Nanobody variants against a Nematocida S1 motif protein

The target is an S1 motif domain-containing protein from Nematocida. The site that the nanobody covers is made of strands and loops, with charged and nonpolar side chains close together.

Target sequence: MALPGEYGYTPRLIRPYVNSTAACIVEYIAYNHVLLRIIAIDGIKSIEVPAVIHREDAQYGIKDETKLNELFSPGDTVHGRVLSLGESGNVVISTADTAHGVVKAKDYETLQDIRMSKNKFIHNGKELNRKNAVL

Starting nanobody sequence: AVQLQASGGGFVQPGGSLRLSCAASGFTDSSIATGWFRQAPGKEREFVSSISYSASKINYADSVKGRFTISRDNSKNTVYLQMNSLRAEDTATYYCAKRTTNSRGIVREYWGQGTQVTVSS

Folding the sequences together gives this model.
């Protein structure tokens, strides 16, 4: 096994598996689903694969009038549970658990990462709307 | 192949000026915003300034407001950061980043290589 900086070095990457915890980056928000890219599984850097959160899996008891862009925004880092490895090329993720959701918000215009403080995301004195991951 | 090239760094005395450039090439997706960030050794990367493409909104970190000016030249696909009244605490590697969207609404972020700015007597 080659060491970092040596010729032939290849860091080990994990693959997603059912019931693991995925860290994902939000890429697109539709009415009935969110598209993401998985970057880590159980805290270990993963091969990057496409993922989806379906509306019914985004928030426990989600109401019909809730918009997914009130829960997520492109660039957000999201933690969720892998429900299945998918049948259409997307790993299926749930953020329905209160412990899952946005862990780091991305400000749309400044590209700043905004970390959660006191279970809220505050930017320029204003609370951002997100599905916060609450411990 | 998309690329962001950050340049214009160098050594300067306190009170001096530098102009950084972030040249974009190979992008076919629509631009949302371009931002400048900096990272000093042993510190977290911090926001410096940003400019939105479609809304003409400009943002500055409090620490640089009034001293730095961000601007864009569409003919050169380049975003500039004019840095005046430089201080020792401005010493860092400066990075530019670009946020894009495609026709399907997919949002991506790209980061350039850094350019070193050193402010010292």
């Amino acid at each position: 096994m080659a060491l970092p900086g040596e010729y032939g070095y290849t860091p080990r990457l994990i693959r997603p598996y059912v019931n693991s915890t995925a860290a994902c980056i939000v890429e697109y928000i539709a009415y009935n689903h969110v598209l993401l890219r998985i970057i880590a599984i159980d805290g270990i850097k993963s091969i990057e694969v496409p993922a989806v959160i379906h509306r019914e899996d985004a928030q426990y008891g989600i109401k019909d009038e809730t918009k997914l862009n009130e829960l997520f925004s492109p660039g957000d880092t999201v933690h969720g549970r892998v429900l299945s490895l998918g049948e259409s090329g997307n790993v299926v993720i749930s953020t329905a658990d209160t412990a899952h959701g946005v862990v780091k918000a991305k400000d749309y215009e400044t590209l700043q990462d905004i970390r959660m403080s006191k279970n809220k995301f505050i930017h320029n004195g204003k609370e951002l709307n997100r599905k916060n991951a609450v411990l | 192949a998309v690329q962001l090239q950050a340049s214009g760094g160098g050594f300067v005395q306190p009170g001096g000026s530098l102009r950084l450039s972030c040249a974009a090439s190979g992008f076919t997706d629509s631009s949302i915003a371009t931002g400048w960030f900096r990272q000093a050794p042993g510190k977290e990367r911090e926001f410096v300034s940003s400019i939105s493409y479609s809304a003409s909104k400009i943002n500055y970190a409090d620490s640089v407001k009034g001293r730095f000016t961000i601007s864009r030249d569409n003919s050169k696909n380049t975003v500039y950061l004019q840095m005046n009244s430089l201080r020792a605490e401005d010493t860092a590697t400066y990075y530019c980043a670009k946020r894009t969207t495609n026709s399907r609404g997919i949002v991506r972020e790209y980061w350039g290589q850094g350019t070193q700015v050193t402010v010292s007597s």

Much of the site lies along target Lys106 to Gln112, with target Glu27, Tyr28 and Pro74 also meeting the binder's CDR3. The nanobody's 121 residues are numbered sequentially, without an antibody numbering scheme. All structures and binding outcomes here are computer predictions, not measurements. Each variant is made from the running best, initially the starting nanobody, and compared with it.

1. Is p.Glu109Asp expected to make the nanobody bind the target better? Prediction: Yes, modelled binding goes up. Binder Glu109, in CDR3, lies against target Lys106 and Leu111 and forms a salt bridge with the lysine. Aspartate keeps the negative charge on a side chain one carbon shorter and retains only the Leu111 contact. The loss of a salt bridge does not explain a gain, though the shorter acid may fit this space more easily. The substitution is carried forward.

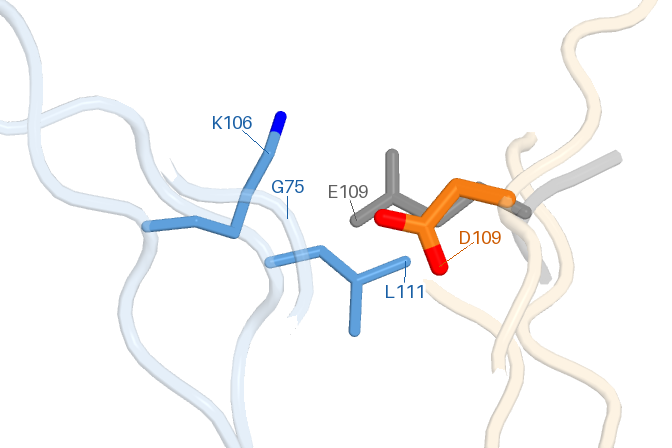
Binder p.Glu109Asp, with the old side chain in gray, the new one in orange, and target Gly75, Lys106 and Leu111 in blue. In every panel, a dashed line is a polar contact in that particular model; the text follows the consensus of the predictions, so the two can differ.

2. In which direction does p.Ser50Leu shift predicted affinity? Prediction: Neither; affinity is likely about unchanged. Binder Ser50, in CDR2, only grazes target Glu109 and Thr110, whereas leucine rests against target Thr110 and Leu111. Binder Asn59 gains a hydrogen bond to the backbone of target Glu109, and binder Arg99 gains contact with target Pro74 but loses its bond to the backbone of target Tyr108. These changes may offset one another, and serine stays.

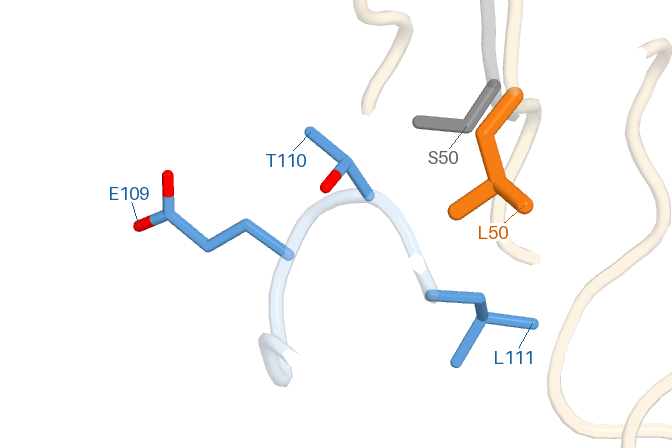
Binder p.Ser50Leu beside target Glu109, Thr110 and Leu111.

3. What verdict would you give p.Asp109Asn? Prediction: Strongly unfavourable; computed binding falls sharply. Binder Asp109 sits against target Leu111, but with asparagine the nanobody cannot be placed reliably on the target. The two side chains are nearly the same size, which suggests that the negative charge matters, perhaps because target Lys106 is nearby. The running best keeps aspartate.

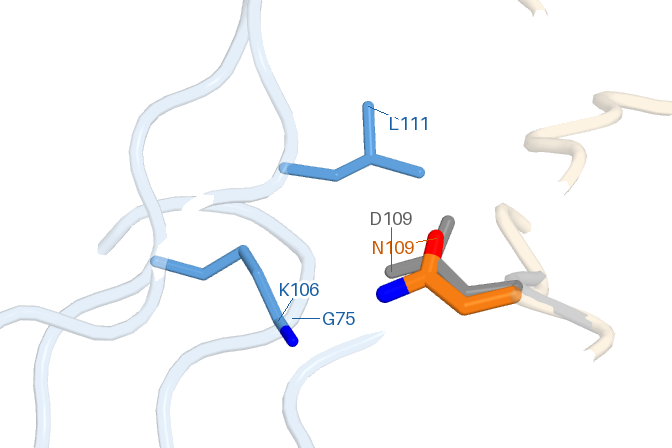
Binder p.Asp109Asn laid onto the earlier design's pose, with target Gly75, Lys106 and Leu111.

4. Does p.Arg99Tyr improve modelled binding? Prediction: No, the variant is expected to bind far worse. Binder Arg99, in CDR3, hydrogen-bonds to the backbone of target Pro74 and Tyr108 and leans on target Leu111. Tyrosine contacts target Tyr108 and Leu111, but those hydrogen bonds disappear and the nanobody shifts position. A rigid ring probably cannot replace the long, flexible arginine in donating hydrogen bonds to backbone carbonyls. Arginine is retained.

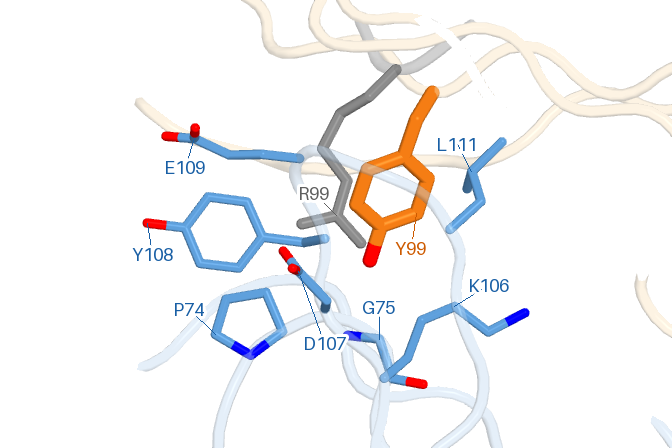
Binder p.Arg99Tyr among target residues including Pro74, Asp107, Tyr108 and Leu111.

5. Which way does p.Ser50Tyr move computed affinity? Prediction: Downward; affinity likely drops steeply. Binder Ser50 just brushes target Glu109 and Thr110, and the tyrosine variant yields no trustworthy bound arrangement from which to read contacts. Since leucine is tolerated here, the larger, stiffer aromatic side chain may exceed the available room. Serine remains.

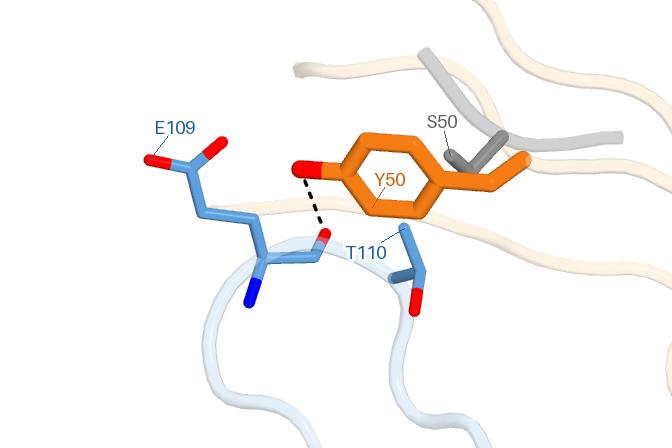
Binder p.Ser50Tyr with target Glu109 and Thr110.

6. How would you judge p.Asp109Trp for binding the target? Prediction: Very unfavourable; modelled binding goes down a long way. Binder Asp109 contacts target Leu111, whereas tryptophan leaves the nanobody's placement uncertain. The substitution removes the charge and adds much bulk. Taken with glutamate and asparagine, it suggests that this position suits a side chain that is both short and acidic, and aspartate stays.

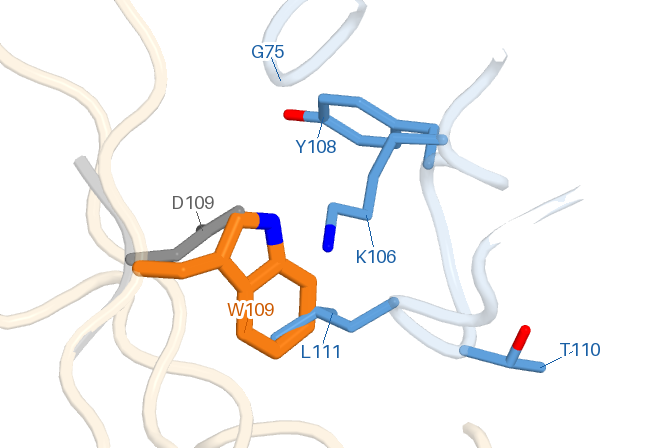
Binder p.Asp109Trp laid onto the earlier design's pose, with target Gly75, Lys106, Tyr108, Thr110 and Leu111.

7. Is the nanobody predicted to bind better with p.Asn59Arg? Prediction: No, computed binding is weaker. Binder Asn59, in CDR2, rests against target Thr110, and so does arginine, so the contacts do not account for the decline. A long, positively charged side chain may be harder to accommodate here than a compact amide. The running best is unchanged.

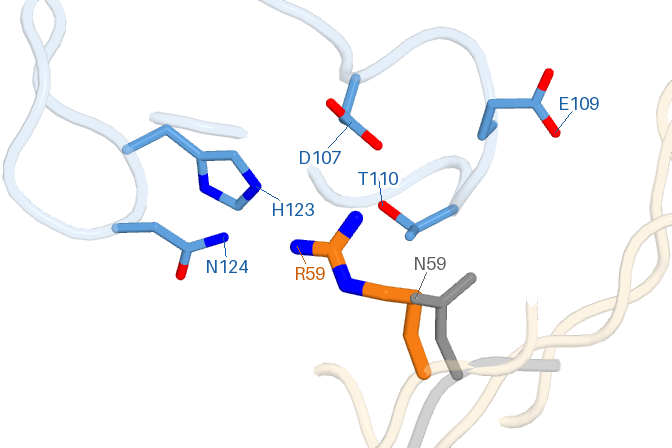
Binder p.Asn59Arg near target Asp107, Glu109, Thr110, His123 and Asn124.

8. In which direction would you expect p.Gly105Val to shift affinity? Prediction: Downward, and likely by a large margin. Binder Gly105, in CDR3, has only glancing contact with target Glu27 and Tyr28, and valine skims Tyr28 alone. So small a contact change explains little. Glycine allows backbone angles that branched valine disfavours, so the loop may need it to present the neighbouring residues to the target. Glycine is kept.

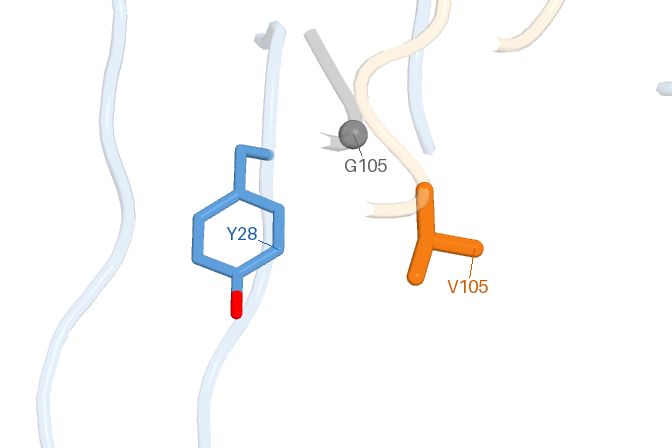
Binder p.Gly105Val next to target Tyr28.

9. What is the verdict on p.Ser30Thr? Prediction: Neutral; modelled binding is essentially flat. Neither serine nor threonine at this CDR1 position makes lasting contact with the target, so the added methyl group probably has little to act on. Elsewhere, a salt bridge between binder Arg45 and target Asp113 is lost without evident cost. The substitution is not carried forward.

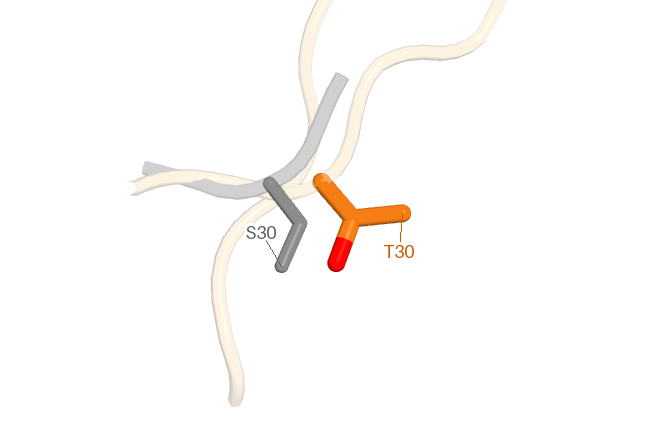
Binder p.Ser30Thr, with no target residue close enough to be drawn.

10. Does p.Val107Tyr strengthen predicted binding? Prediction: No, the variant is expected to bind worse. Binder Val107, in CDR3, forms a backbone-to-backbone hydrogen bond with target Glu27 and nestles against target Pro74. Tyrosine keeps both interactions and adds packing and a hydrogen bond with target Tyr108. However, neighbouring binder Arg108 loses its salt bridge to target Glu27, which may cost more than the ring's new contacts supply. Valine stays.

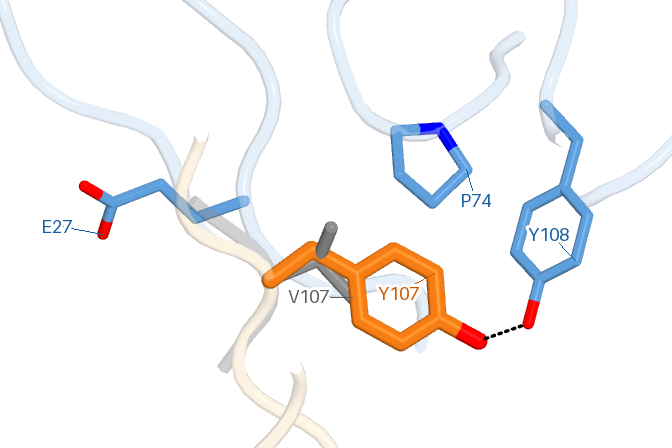
Binder p.Val107Tyr with target Glu27, Pro74 and Tyr108.

11. Which way does modelled affinity move with p.Ala55Gly? Prediction: Neither way; affinity likely stays about the same. This CDR2 position has no persistent contact with the target as either alanine or glycine. Removing a methyl group away from the interface appears to matter little, and the running best keeps alanine.

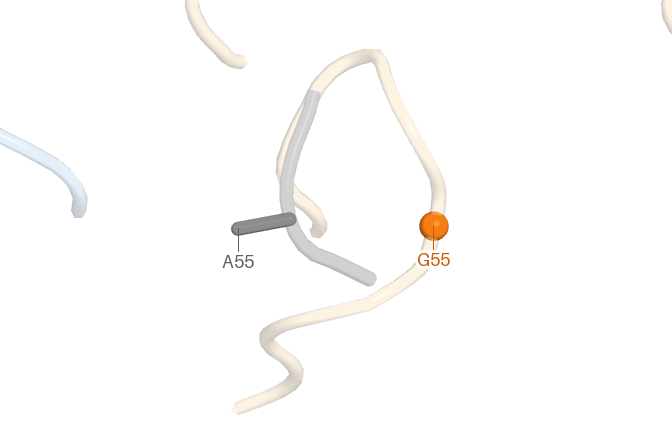
Binder p.Ala55Gly, with the old binder laid onto the new pose and no target residue near enough to show.

12. What verdict does p.Thr101Lys earn? Prediction: Favourable; computed binding goes up. Binder Thr101, in CDR3, makes no sustained contact with the target, while the longer lysine just reaches target Tyr108. The salt bridge between binder Arg45 and target Asp113 is lost. These contacts do not readily explain the gain, although a positive charge could suit a target loop that carries Asp107 and Glu109. Lys101 joins Asp109 in the running best.

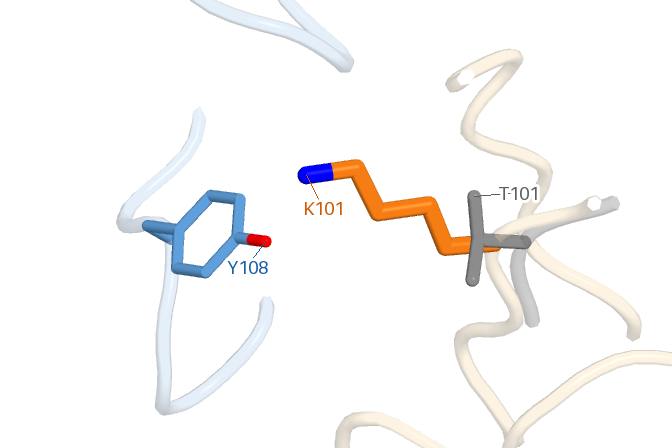
Binder p.Thr101Lys beside target Tyr108.

13. Is p.Ala33Leu expected to improve binding to the target? Prediction: Yes, modelled binding rises. Binder Ala33, in CDR1, scarcely reaches target Glu109 and Leu111, while leucine settles against both, plausibly filling a gap with nonpolar surface. Nearby contacts also rearrange. Binder Phe37 now meets target Gln112, and binder Ser50 trades contact with target Thr110 for a hydrogen bond to the backbone of target Glu109. Binder Arg99 gains packing against target Pro74 but loses its bond to the backbone of target Tyr108, and binder Ile32 loses contact with that same tyrosine. This variant becomes the running best.

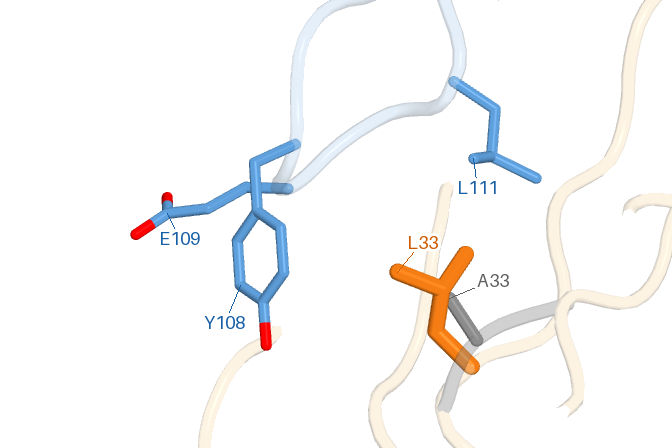
Binder p.Ala33Leu with target Tyr108, Glu109 and Leu111.

14. In which direction does p.Ser50Asp shift computed affinity? Prediction: Downward; affinity likely falls greatly. Binder Ser50 now hydrogen-bonds to the backbone of target Glu109. Aspartate instead bonds to target Thr110 and the backbone of target Leu111, and also lies against that leucine. The nanobody moves, separating binder Phe37 from target Gln112, and binder Phe47 and Asn59 from target Thr110. Satisfying a charged group in this confined spot may pull the surrounding interface out of place. Serine is retained.

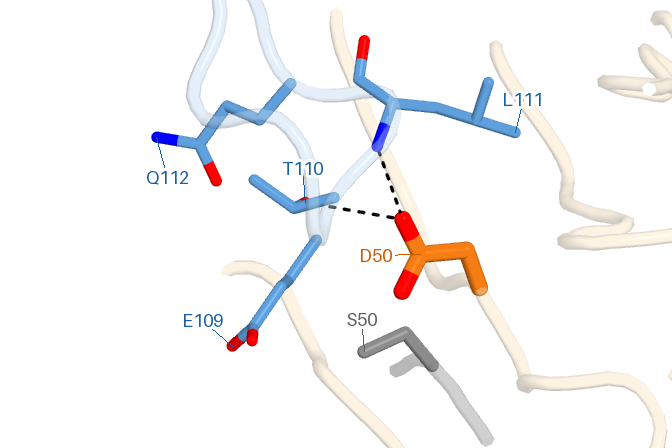
Binder p.Ser50Asp alongside target Glu109, Thr110, Leu111 and Gln112.

15. What verdict would you give p.Asn59Leu? Prediction: Unfavourable; modelled binding goes down. Binder Asn59 contacts target Thr110, whereas leucine lies against target Glu109 instead. Arginine keeps the Thr110 contact and also fares worse, so that contact alone is unlikely to be the explanation. Both results fit a preference for a compact, neutral, polar side chain, and asparagine stays.

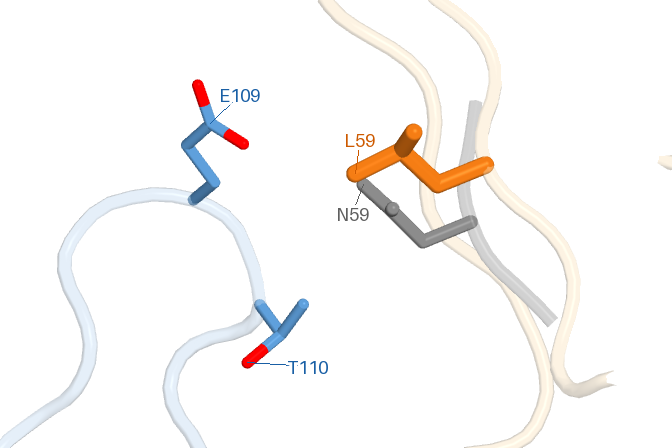
Binder p.Asn59Leu near target Glu109 and Thr110.

The best design overall is variant 13, which carries p.Ala33Leu/p.Thr101Lys/p.Glu109Asp. It is predicted to bind far better than the starting nanobody, and its interface is modelled with confidence.

Final sequence: AVQLQASGGGFVQPGGSLRLSCAASGFTDSSILTGWFRQAPGKEREFVSSISYSASKINYADSVKGRFTISRDNSKNTVYLQMNSLRAEDTATYYCAKRTKNSRGIVRDYWGQGTQVTVSS

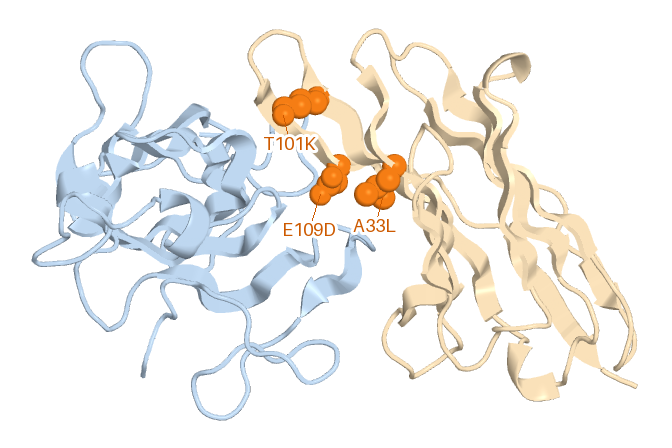
The whole final complex, with the target in pale blue, the binder in pale orange and the side chains of p.Ala33Leu/p.Thr101Lys/p.Glu109Asp as orange spheres.

What does this target want from a binder? The predictions favour largely nonpolar cover over target Glu109 to Gln112, supplied by binder Leu33, Phe37 and Phe47. Polar residues complete that patch: binder Ser50 bonds to the backbone of target Glu109, binder Lys57 pairs with that glutamate's charge, and binder Asn59 rests on target Thr110. In CDR3, binder Arg99 bonds to the backbone of target Pro74 and also contacts target Leu111. Binder Ile106, Val107 and Arg108 engage target Glu27, Tyr28 and Pro74 through packing, a backbone hydrogen bond and a salt bridge, although Arg108 also sits near the like charge of target Arg37. The predictions further favour lysine at binder position 101, glycine at 105 and aspartate at 109, even though none is a main contact in the final complex.

On the binder, the predictions argue against tyrosine or aspartate at 50, arginine or leucine at 59, tyrosine at 99 or 107, valine at 105, and loss of the acid at 109. Small changes at positions 30 and 55, away from the target, make little predicted difference. Added bulk is favoured where it appears to fill a gap, as at 33, but new contacts alone do not ensure better modelled binding, so each should be weighed against what its neighbours lose.